The target is a toxin from Gammaproteobacteria: MPAYHLTPDAQADLIEIRRYTIQEWGTNQSQSYLSELRQAISLLAESPSLGKHRTDVGTGVLSFPHGSHVIYYIKHSSHIVVFAVLHQRMLPSHHLTQRNII

The starting nanobody, numbered sequentially rather than by an antibody scheme: QVQLVESGGGLVQAGGSLRLSCAASGFTTDNYMVAWFRRAPGKEREFVAAIFISSGGTFYTDSVKGRFTISRDHAKNTVSLQMNSLRPEDTAVYYCAAYGYPGPNSFADGITYWGQGTRVTVSA

The two are predicted to dock like this:
Amino acid sequence: MPAYHLTPDAQADLIEIRRYTIQEWGTNQSQSYLSELRQAISLLAESPSLGKHRTDVGTGVLSFPHGSHVIYYIKHSSHIVVFAVLHQRMLPSHHLTQRNII
Amino acid sequence: QVQLVESGGGLVQAGGSLRLSCAASGFTTDNYMVAWFRRAPGKEREFVAAIFISSGGTFYTDSVKGRFTISRDHAKNTVSLQMNSLRPEDTAVYYCAAYGYPGPNSFADGITYWGQGTRVTVSA
Repeated sequence: MPAYHLTPDAQADLIEIRRYTIQEWGTNQSQSYLSELRQAISLLAESPSLGKHRTDVGTGVLSFPHGSHVIYYIKHSSHIVVFAVLHQRMLPSHHLTQRNII
Repeated sequence: QVQLVESGGGLVQAGGSLRLSCAASGFTTDNYMVAWFRRAPGKEREFVAAIFISSGGTFYTDSVKGRFTISRDHAKNTVSLQMNSLRPEDTAVYYCAAYGYPGPNSFADGITYWGQGTRVTVSA
């Protein structure tokens, strides 16, 4: 079992972040930033309690900021599920109510 | 073949300082993170601090903020943890770990590498 799982919505978020950051910073800096987001997700899989509890988003939801984005995830017994990676200016209630979390 | 070797552990009195080093070899790029974890006797391993090698960004667990500083040396491929104002509850085996990823559209588990650990004992 992988230490973490990205939902399809979270995968789409990362693809959009890559598109945006390539446009704004170029390919090399975009790749470095995306690599750091993935490194942060691996750290959260090892230490899920590092995130802030987000009962305003849902029961058991945790968040962790990195750069200009916030990683949203749920802890399971053996892994975490990342269900969103949103820009820090996005309202989570506006963007997360329709997402499946498993 | 990535290898991580910790050094710098030892016995120190409360209020004292130690500097741990993690020598990282075998990485082909700067696209990785180094983290320090620790495990006290009878407890689960816990996160201490991390540094992103490419950007130099850092993150600390709350109990060590202001006392510990993580830093990198690109030329020596080392990451250091400067531990000041040590307390008996900092007594643990300290491990460095490294997390690397393939390219931007791959989300397979990052390769996680662990050192063997270095023991830190803080006496009252």

All structures and rankings here are computed predictions of the interface, and none has been tested by experiment.

The first step, F52K/A108T, ranked far lower than the starting design. In the binder's CDR2, Phe52 had rested against the target's Glu36, Gln39, Ala40 and His66, while Ala108 in CDR3 had only grazed target Tyr4. The variant could not be placed on the toxin with confidence. Trading a well-packed ring for a flexible, charged lysine is the likelier cause, although the two mutations were not separated.

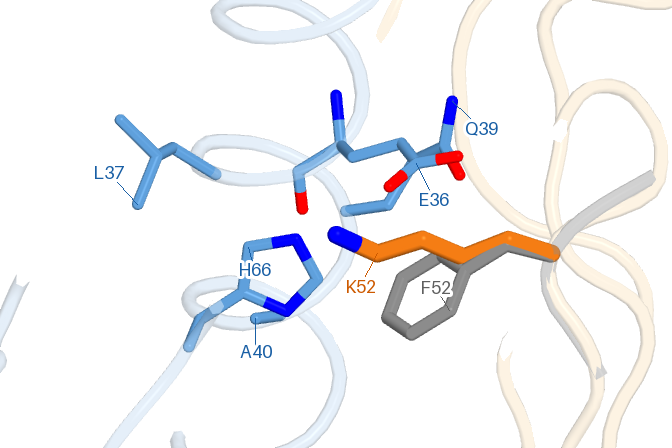
F52K laid onto the earlier design's pose, with the old side chain gray, the new one orange, and target residues including Glu36, Gln39 and His66 blue. Only one of the repeated predictions is pictured each time, with dashes for its possible hydrogen bonds; only those that persist from model to model count as bonds in the text.

F52R/Y101E also fell far below the start. Besides removing the Phe52 ring, it replaced CDR3's Tyr101, which had lain against target Arg38 and Gln39 and hydrogen-bonded to Ser42 and the Arg38 backbone. No reliable binding arrangement emerged, so the contacts of the new arginine and glutamate are unknown.

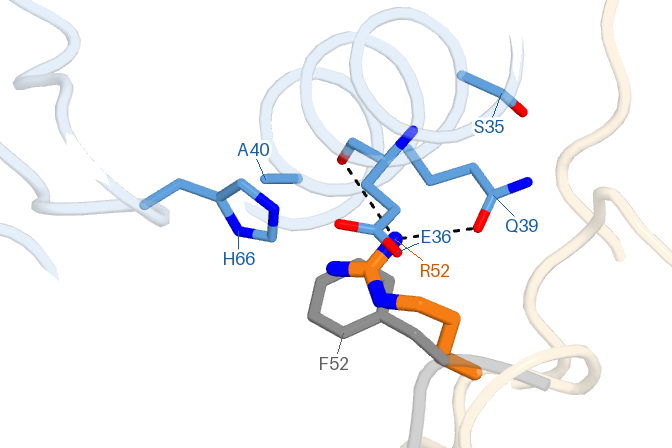
F52R beside target Ser35, Glu36, Gln39, Ala40 and His66.

With M33L/D109P, the ranking was essentially unchanged. In CDR1, Leu33 kept methionine's contact with target Gln39 but lost Leu43. In CDR3, Asp109 had leaned on target Pro2, which the new proline only brushed. Elsewhere, binder Asn31 gained hydrogen bonds to target Ser35 and Gln39, perhaps offsetting those losses. The start remained the running best.

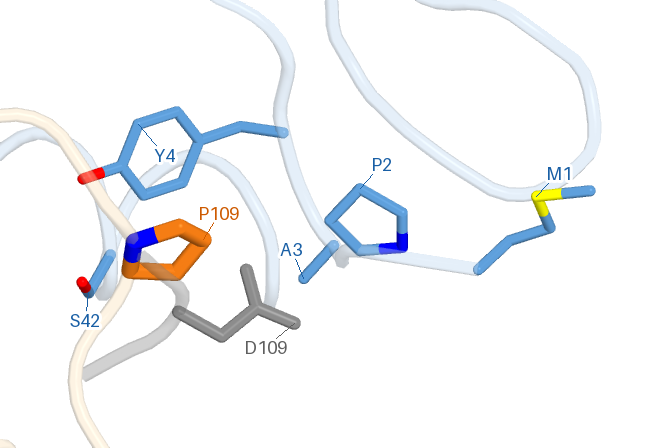
D109P near target Met1, Pro2, Ala3 and Tyr4.

M33Q/Y101H ranked lower. Gln33 formed hydrogen bonds with target Gln39 but gave up the hydrophobic contact with Leu43. His101 still lay against target Arg38, without the tyrosine's hydrogen bonds, and binder Ser54 lost its bond to target Ser32. A polar amide may suit the neighborhood of Leu43 less well than methionine does, but either mutation could have been responsible.

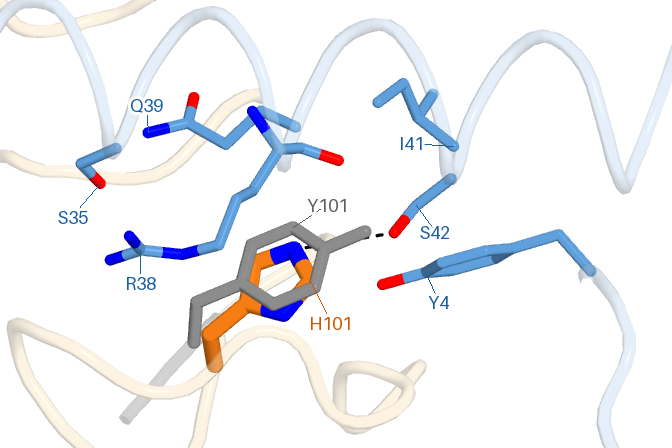
Y101H among target Ser35, Arg38, Gln39 and Ser42.

The next step, S54G/S106D, came out level with the start and was not kept. Glycine removed the CDR2 hydroxyl that had hydrogen-bonded to target Ser32 and Glu36, while CDR3 position 106 stayed at the fringe of target Arg38. Binder Phe37 and Tyr99 both picked up contact with target Leu43. The bonds made by Ser54 appeared to be dispensable.

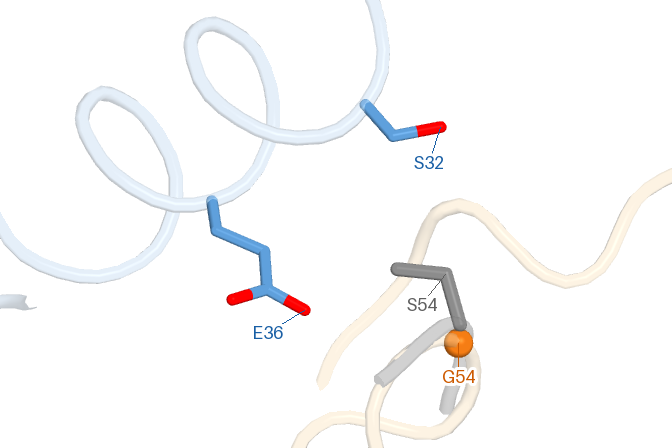
S54G next to target Ser32 and Glu36.

F52R/Y101Q ranked far lower. It stripped out the rings that had met target Glu36 and His66 on one side and Arg38 and Ser42 on the other, and left no trustworthy model of the complex. Arginine might look like a natural partner for Glu36, but every variant with a positive charge at binder position 52 had fared badly, suggesting that this site favors a flat, nonpolar surface.

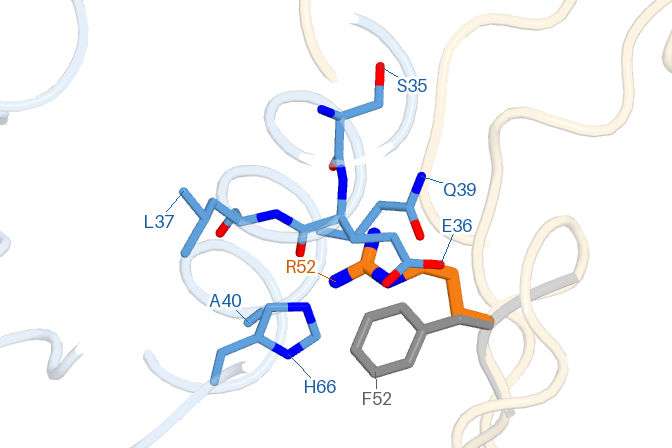
F52R laid onto the earlier design's pose, near target Glu36, Gln39, Ala40 and His66.

A pair of CDR3 histidines, Y99H/G110H, lowered the ranking. His99 sat against target Ser42 as the tyrosine had, and His110 skimmed target Tyr4 and Ser42 where glycine had made no lasting contact. These small differences do not explain the drop.

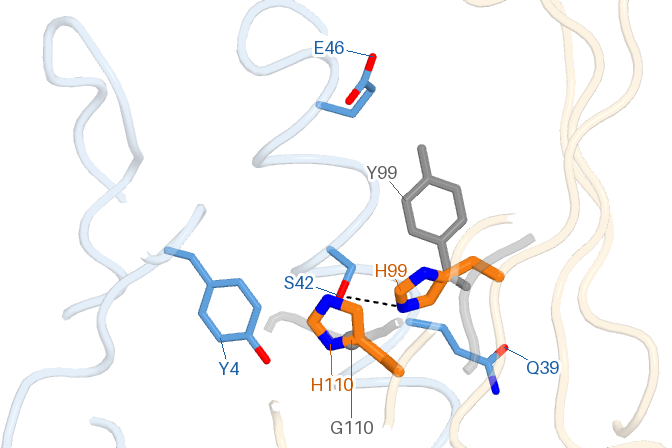
Y99H/G110H with target Tyr4, Gln39, Ser42 and Glu46.

Y101D/P104D ranked higher and became the running best. Asp101 gave up the tyrosine's contacts and made no stable ones of its own. Further along CDR3, however, Pro104 had only brushed target Gln31 and Arg38, and Asp104 now formed a salt bridge with that arginine. Binder Ala108 also settled against target Tyr4, while binder Ser54 lost its bond to target Ser32. Negative charge near Arg38 plausibly helped, and Tyr101 proved replaceable despite its many contacts.

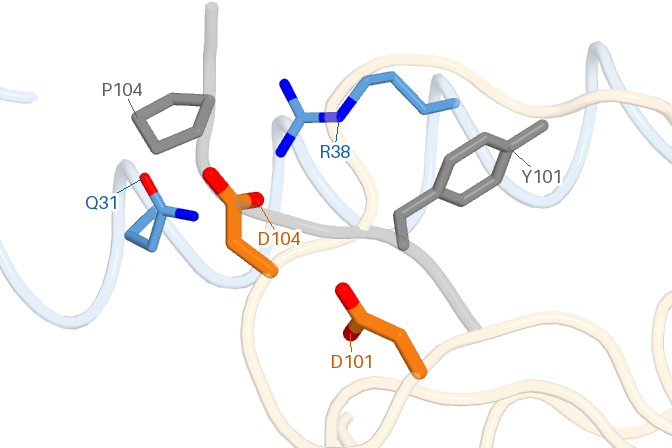
Y101D/P104D near target Gln31 and Arg38, with the old binder laid onto the new pose.

Adding N105D/G110P raised the ranking again, and both mutations were carried forward. Asp105 came just within reach of target Arg38, where asparagine had had no steady partner. Pro110 pressed against target Gln39 and Ser42, replacing a glycine that had hardly met the toxin. Binder Tyr99 gained a backbone hydrogen bond with target Gln39, while binder Phe52 drew away from Gln39 and Ala40. Proline adds nonpolar surface and restricts the backbone, so it may have both filled a gap and steadied CDR3.

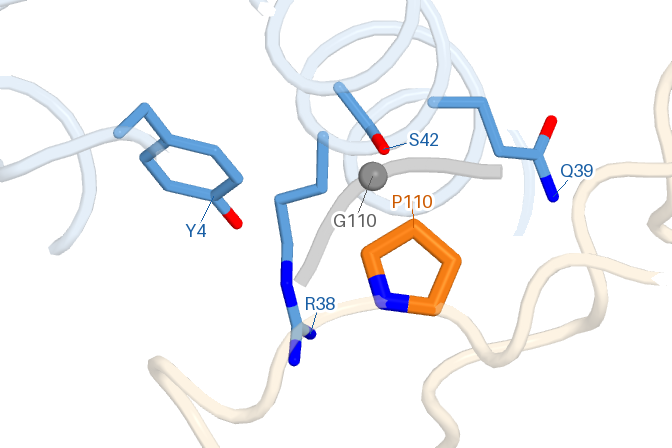
G110P by target Tyr4, Arg38, Gln39 and Ser42, with the old binder laid onto the new pose.

G103Y/D109V made no real difference, and the running best stood. Gly103 had been at the edge of target Gln31 and Arg38, and the much larger tyrosine found nothing to hold. Val109 stayed against target Tyr4 without the hydrogen bond that Asp109 had by then acquired, which suggests that this bond was not essential.

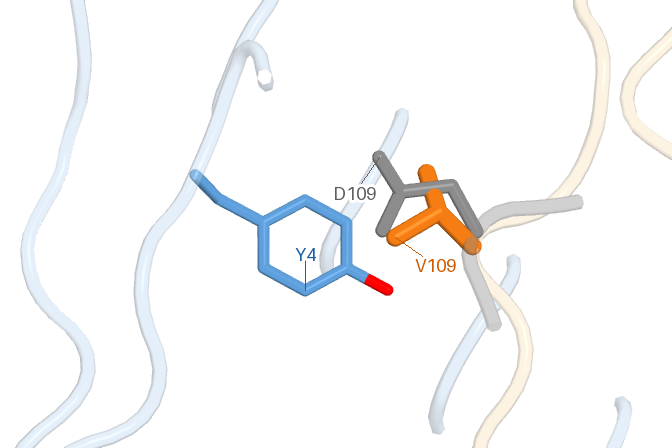
D109V beside target Tyr4.

F52L/Y99F dropped far below the running best. Leu52 contacted target Glu36 and Gln39 but no longer reached His66. Phe99 kept target Ser42 and Leu43 and added Glu46, but lost the tyrosine's packing and backbone hydrogen bond with Gln39. Binder Asn31 also let go of target Ser32. Both mutations look conservative, yet each removed a specific contact, and either loss may have mattered.

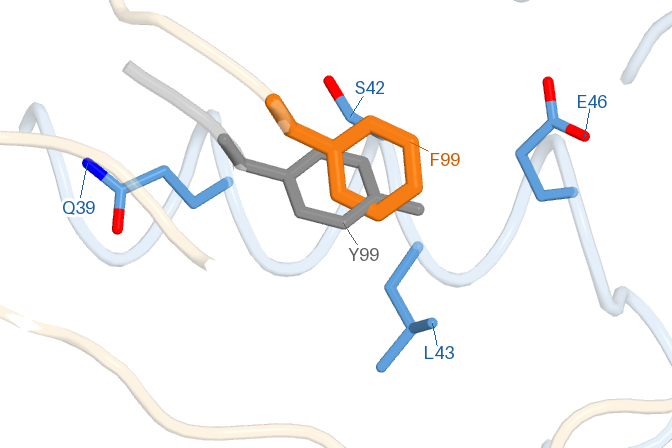
Y99F among target Gln39, Ser42, Leu43 and Glu46.

A lower rank followed D101G/D104K. In the running best, Asp101 had come to hydrogen-bond with target Ser35, and glycine lost that link. Asp104 by then only grazed target Gln31, and its lysine replacement lay at the margin of target Arg38. Binder Tyr99 and Gly100 also lost their backbone hydrogen bonds with target Gln39. A looser loop, a positive charge near the arginine, or both could account for the result.

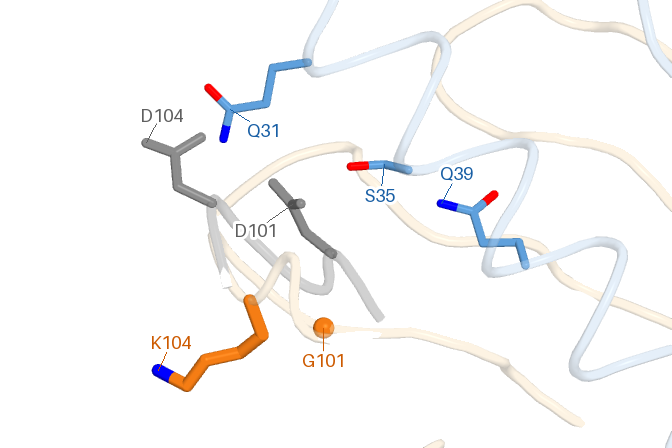
D101G/D104K with target Gln31, Ser35 and Gln39.

Y32F/G103Q ranked about even with the running best and was left behind. CDR1 position 32 made only glancing contact with target Gln39, with or without its hydroxyl. Gln103, like the earlier tyrosine there, found no regular partner. Contacts elsewhere were both gained and lost, and the two mutated side chains seemed peripheral.

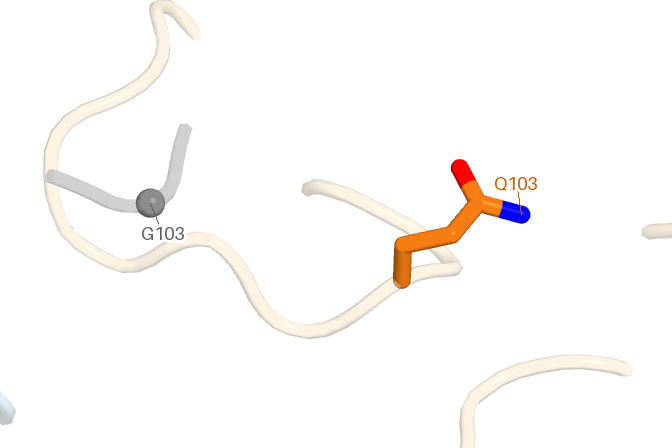
G103Q with the old binder laid onto the new pose and no target residue close enough to draw.

S54G/D104T likewise left the ranking where it was and was not adopted. Ser54 had retained only a faint contact with target Ser32, which glycine dropped, while Thr104 sat more closely against target Gln31 than aspartate had. In this version of the loop, position 104 apparently did not need a negative charge.

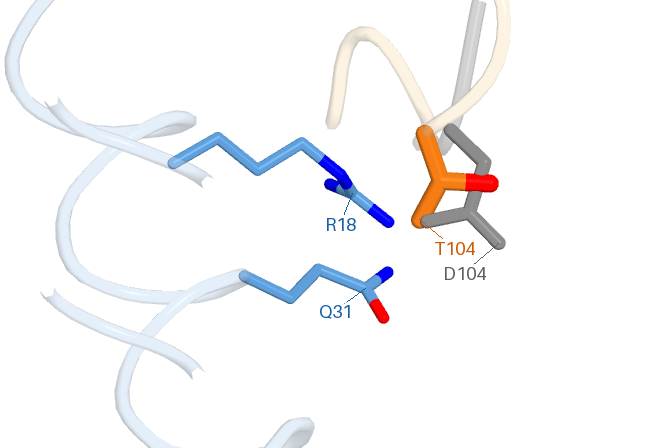
D104T near target Arg18 and Gln31.

M33L/F52L ranked far lower. Leu33 preserved the contacts with target Gln39 and Leu43, but Leu52 again lost target His66, and binder Asn31 lost its hydrogen bonds with target Ser32 and Gln39. Gains such as a salt bridge from binder Asp101 to target Arg38 did not make up the difference. Since M33L had been tolerated in another pair, and both variants carrying F52L had fallen steeply, the missing ring is the likelier cause.

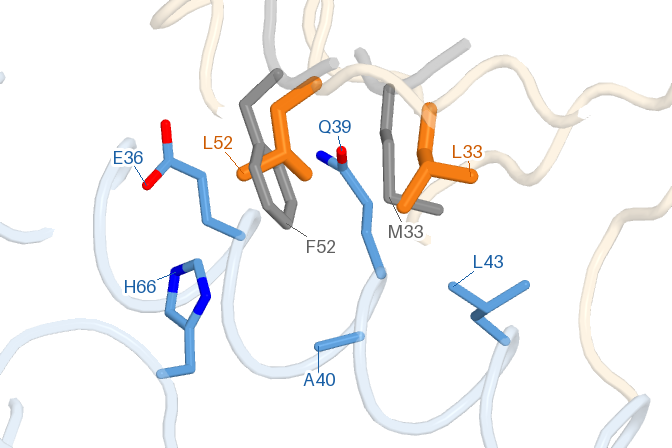
M33L/F52L among target Glu36, Gln39, Ala40, Leu43 and His66.

S106L/D109P ranked higher and took over as the running best. Ser106 had scarcely reached target Arg38, whereas Leu106 nestled against target Leu14, Ile15, Arg18 and Leu34, with binder Phe107 giving up Leu14. Pro109 kept the contact with target Tyr4 without a hydrogen bond, and framework Trp114 came to rest on target Glu46. Covering a largely hydrophobic patch with leucine is an appealing explanation, though the proline may also have helped shape the loop.

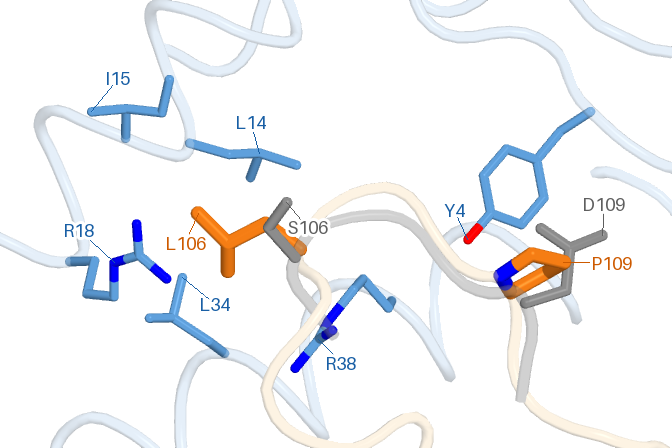
S106L/D109P with target Tyr4, Leu14, Ile15, Arg18, Leu34 and Arg38.

Y99A/P110F sent the ranking far lower. Tyr99 had spanned target Gln39, Ser42 and Leu43, and alanine managed only a light touch on Ser42. Phe110 kept proline's contacts with target Arg38 and Gln39 but lost Ser42. The backbone hydrogen bonds linking binder positions 99 and 100 to Gln39 disappeared too. The pair probably left a hollow in the interface while removing a constraint on the loop.

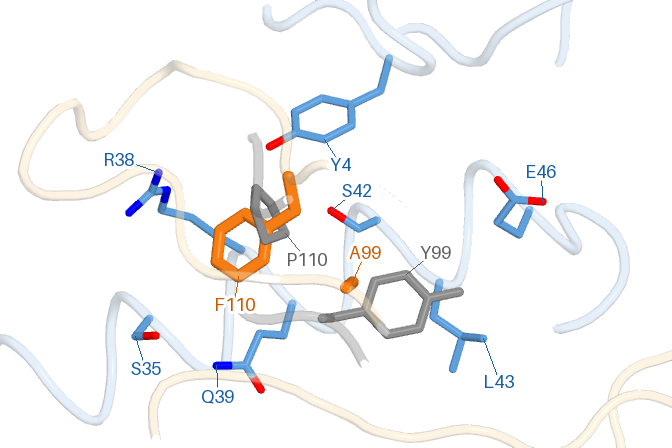
Y99A/P110F near target Arg38, Gln39, Ser42 and Leu43.

The best design overall combined Y101D/P104D, N105D/G110P and S106L/D109P, all in CDR3, and ranked far higher than the start.

Its sequence: QVQLVESGGGLVQAGGSLRLSCAASGFTTDNYMVAWFRRAPGKEREFVAAIFISSGGTFYTDSVKGRFTISRDHAKNTVSLQMNSLRPEDTAVYYCAAYGDPGDDLFAPPITYWGQGTRVTVSA

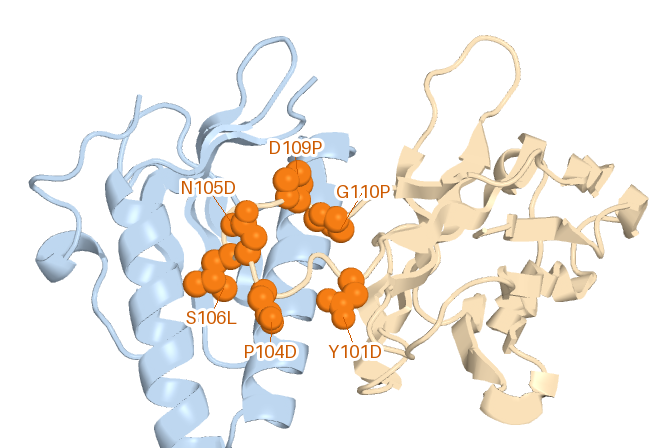
The whole final complex, with the target pale blue, the binder pale orange, and side chains that differ from the start as orange spheres.

The predictions favor a binder that covers the target helix from Ser32 to Glu46. The clearest preference was for phenylalanine at binder position 52, against target Glu36 and His66. Tyrosine appeared to suit position 99, over target Gln39, Ser42 and Leu43, since every pair that replaced it ranked lower. Binder Met33, Phe37, Phe47 and Phe59 surrounded target Leu43 with nonpolar surface, and framework Arg45 formed a salt bridge with target Glu46, although of these only Met33 was varied.

In CDR3, the favored design placed hydrophobic Leu106 and Phe107 on the patch around target Ile15, Pro109 on target Tyr4, and Pro110 against the helix. Its Asp101 hydrogen-bonded to target Ser35, and backbone hydrogen bonds tied the acidic loop to target Arg38 and Gln39. Binder positions 32, 54, 103 and 109 tolerated the replacements tried.

Because the mutations came in pairs, these preferences remain inferences. Within that limit, the predictions argue against lysine, arginine or leucine at binder position 52, against giving up Tyr99 or putting a bulky aromatic at 110, and against trading the loop's aspartates for flexibility and positive charge near target Arg38.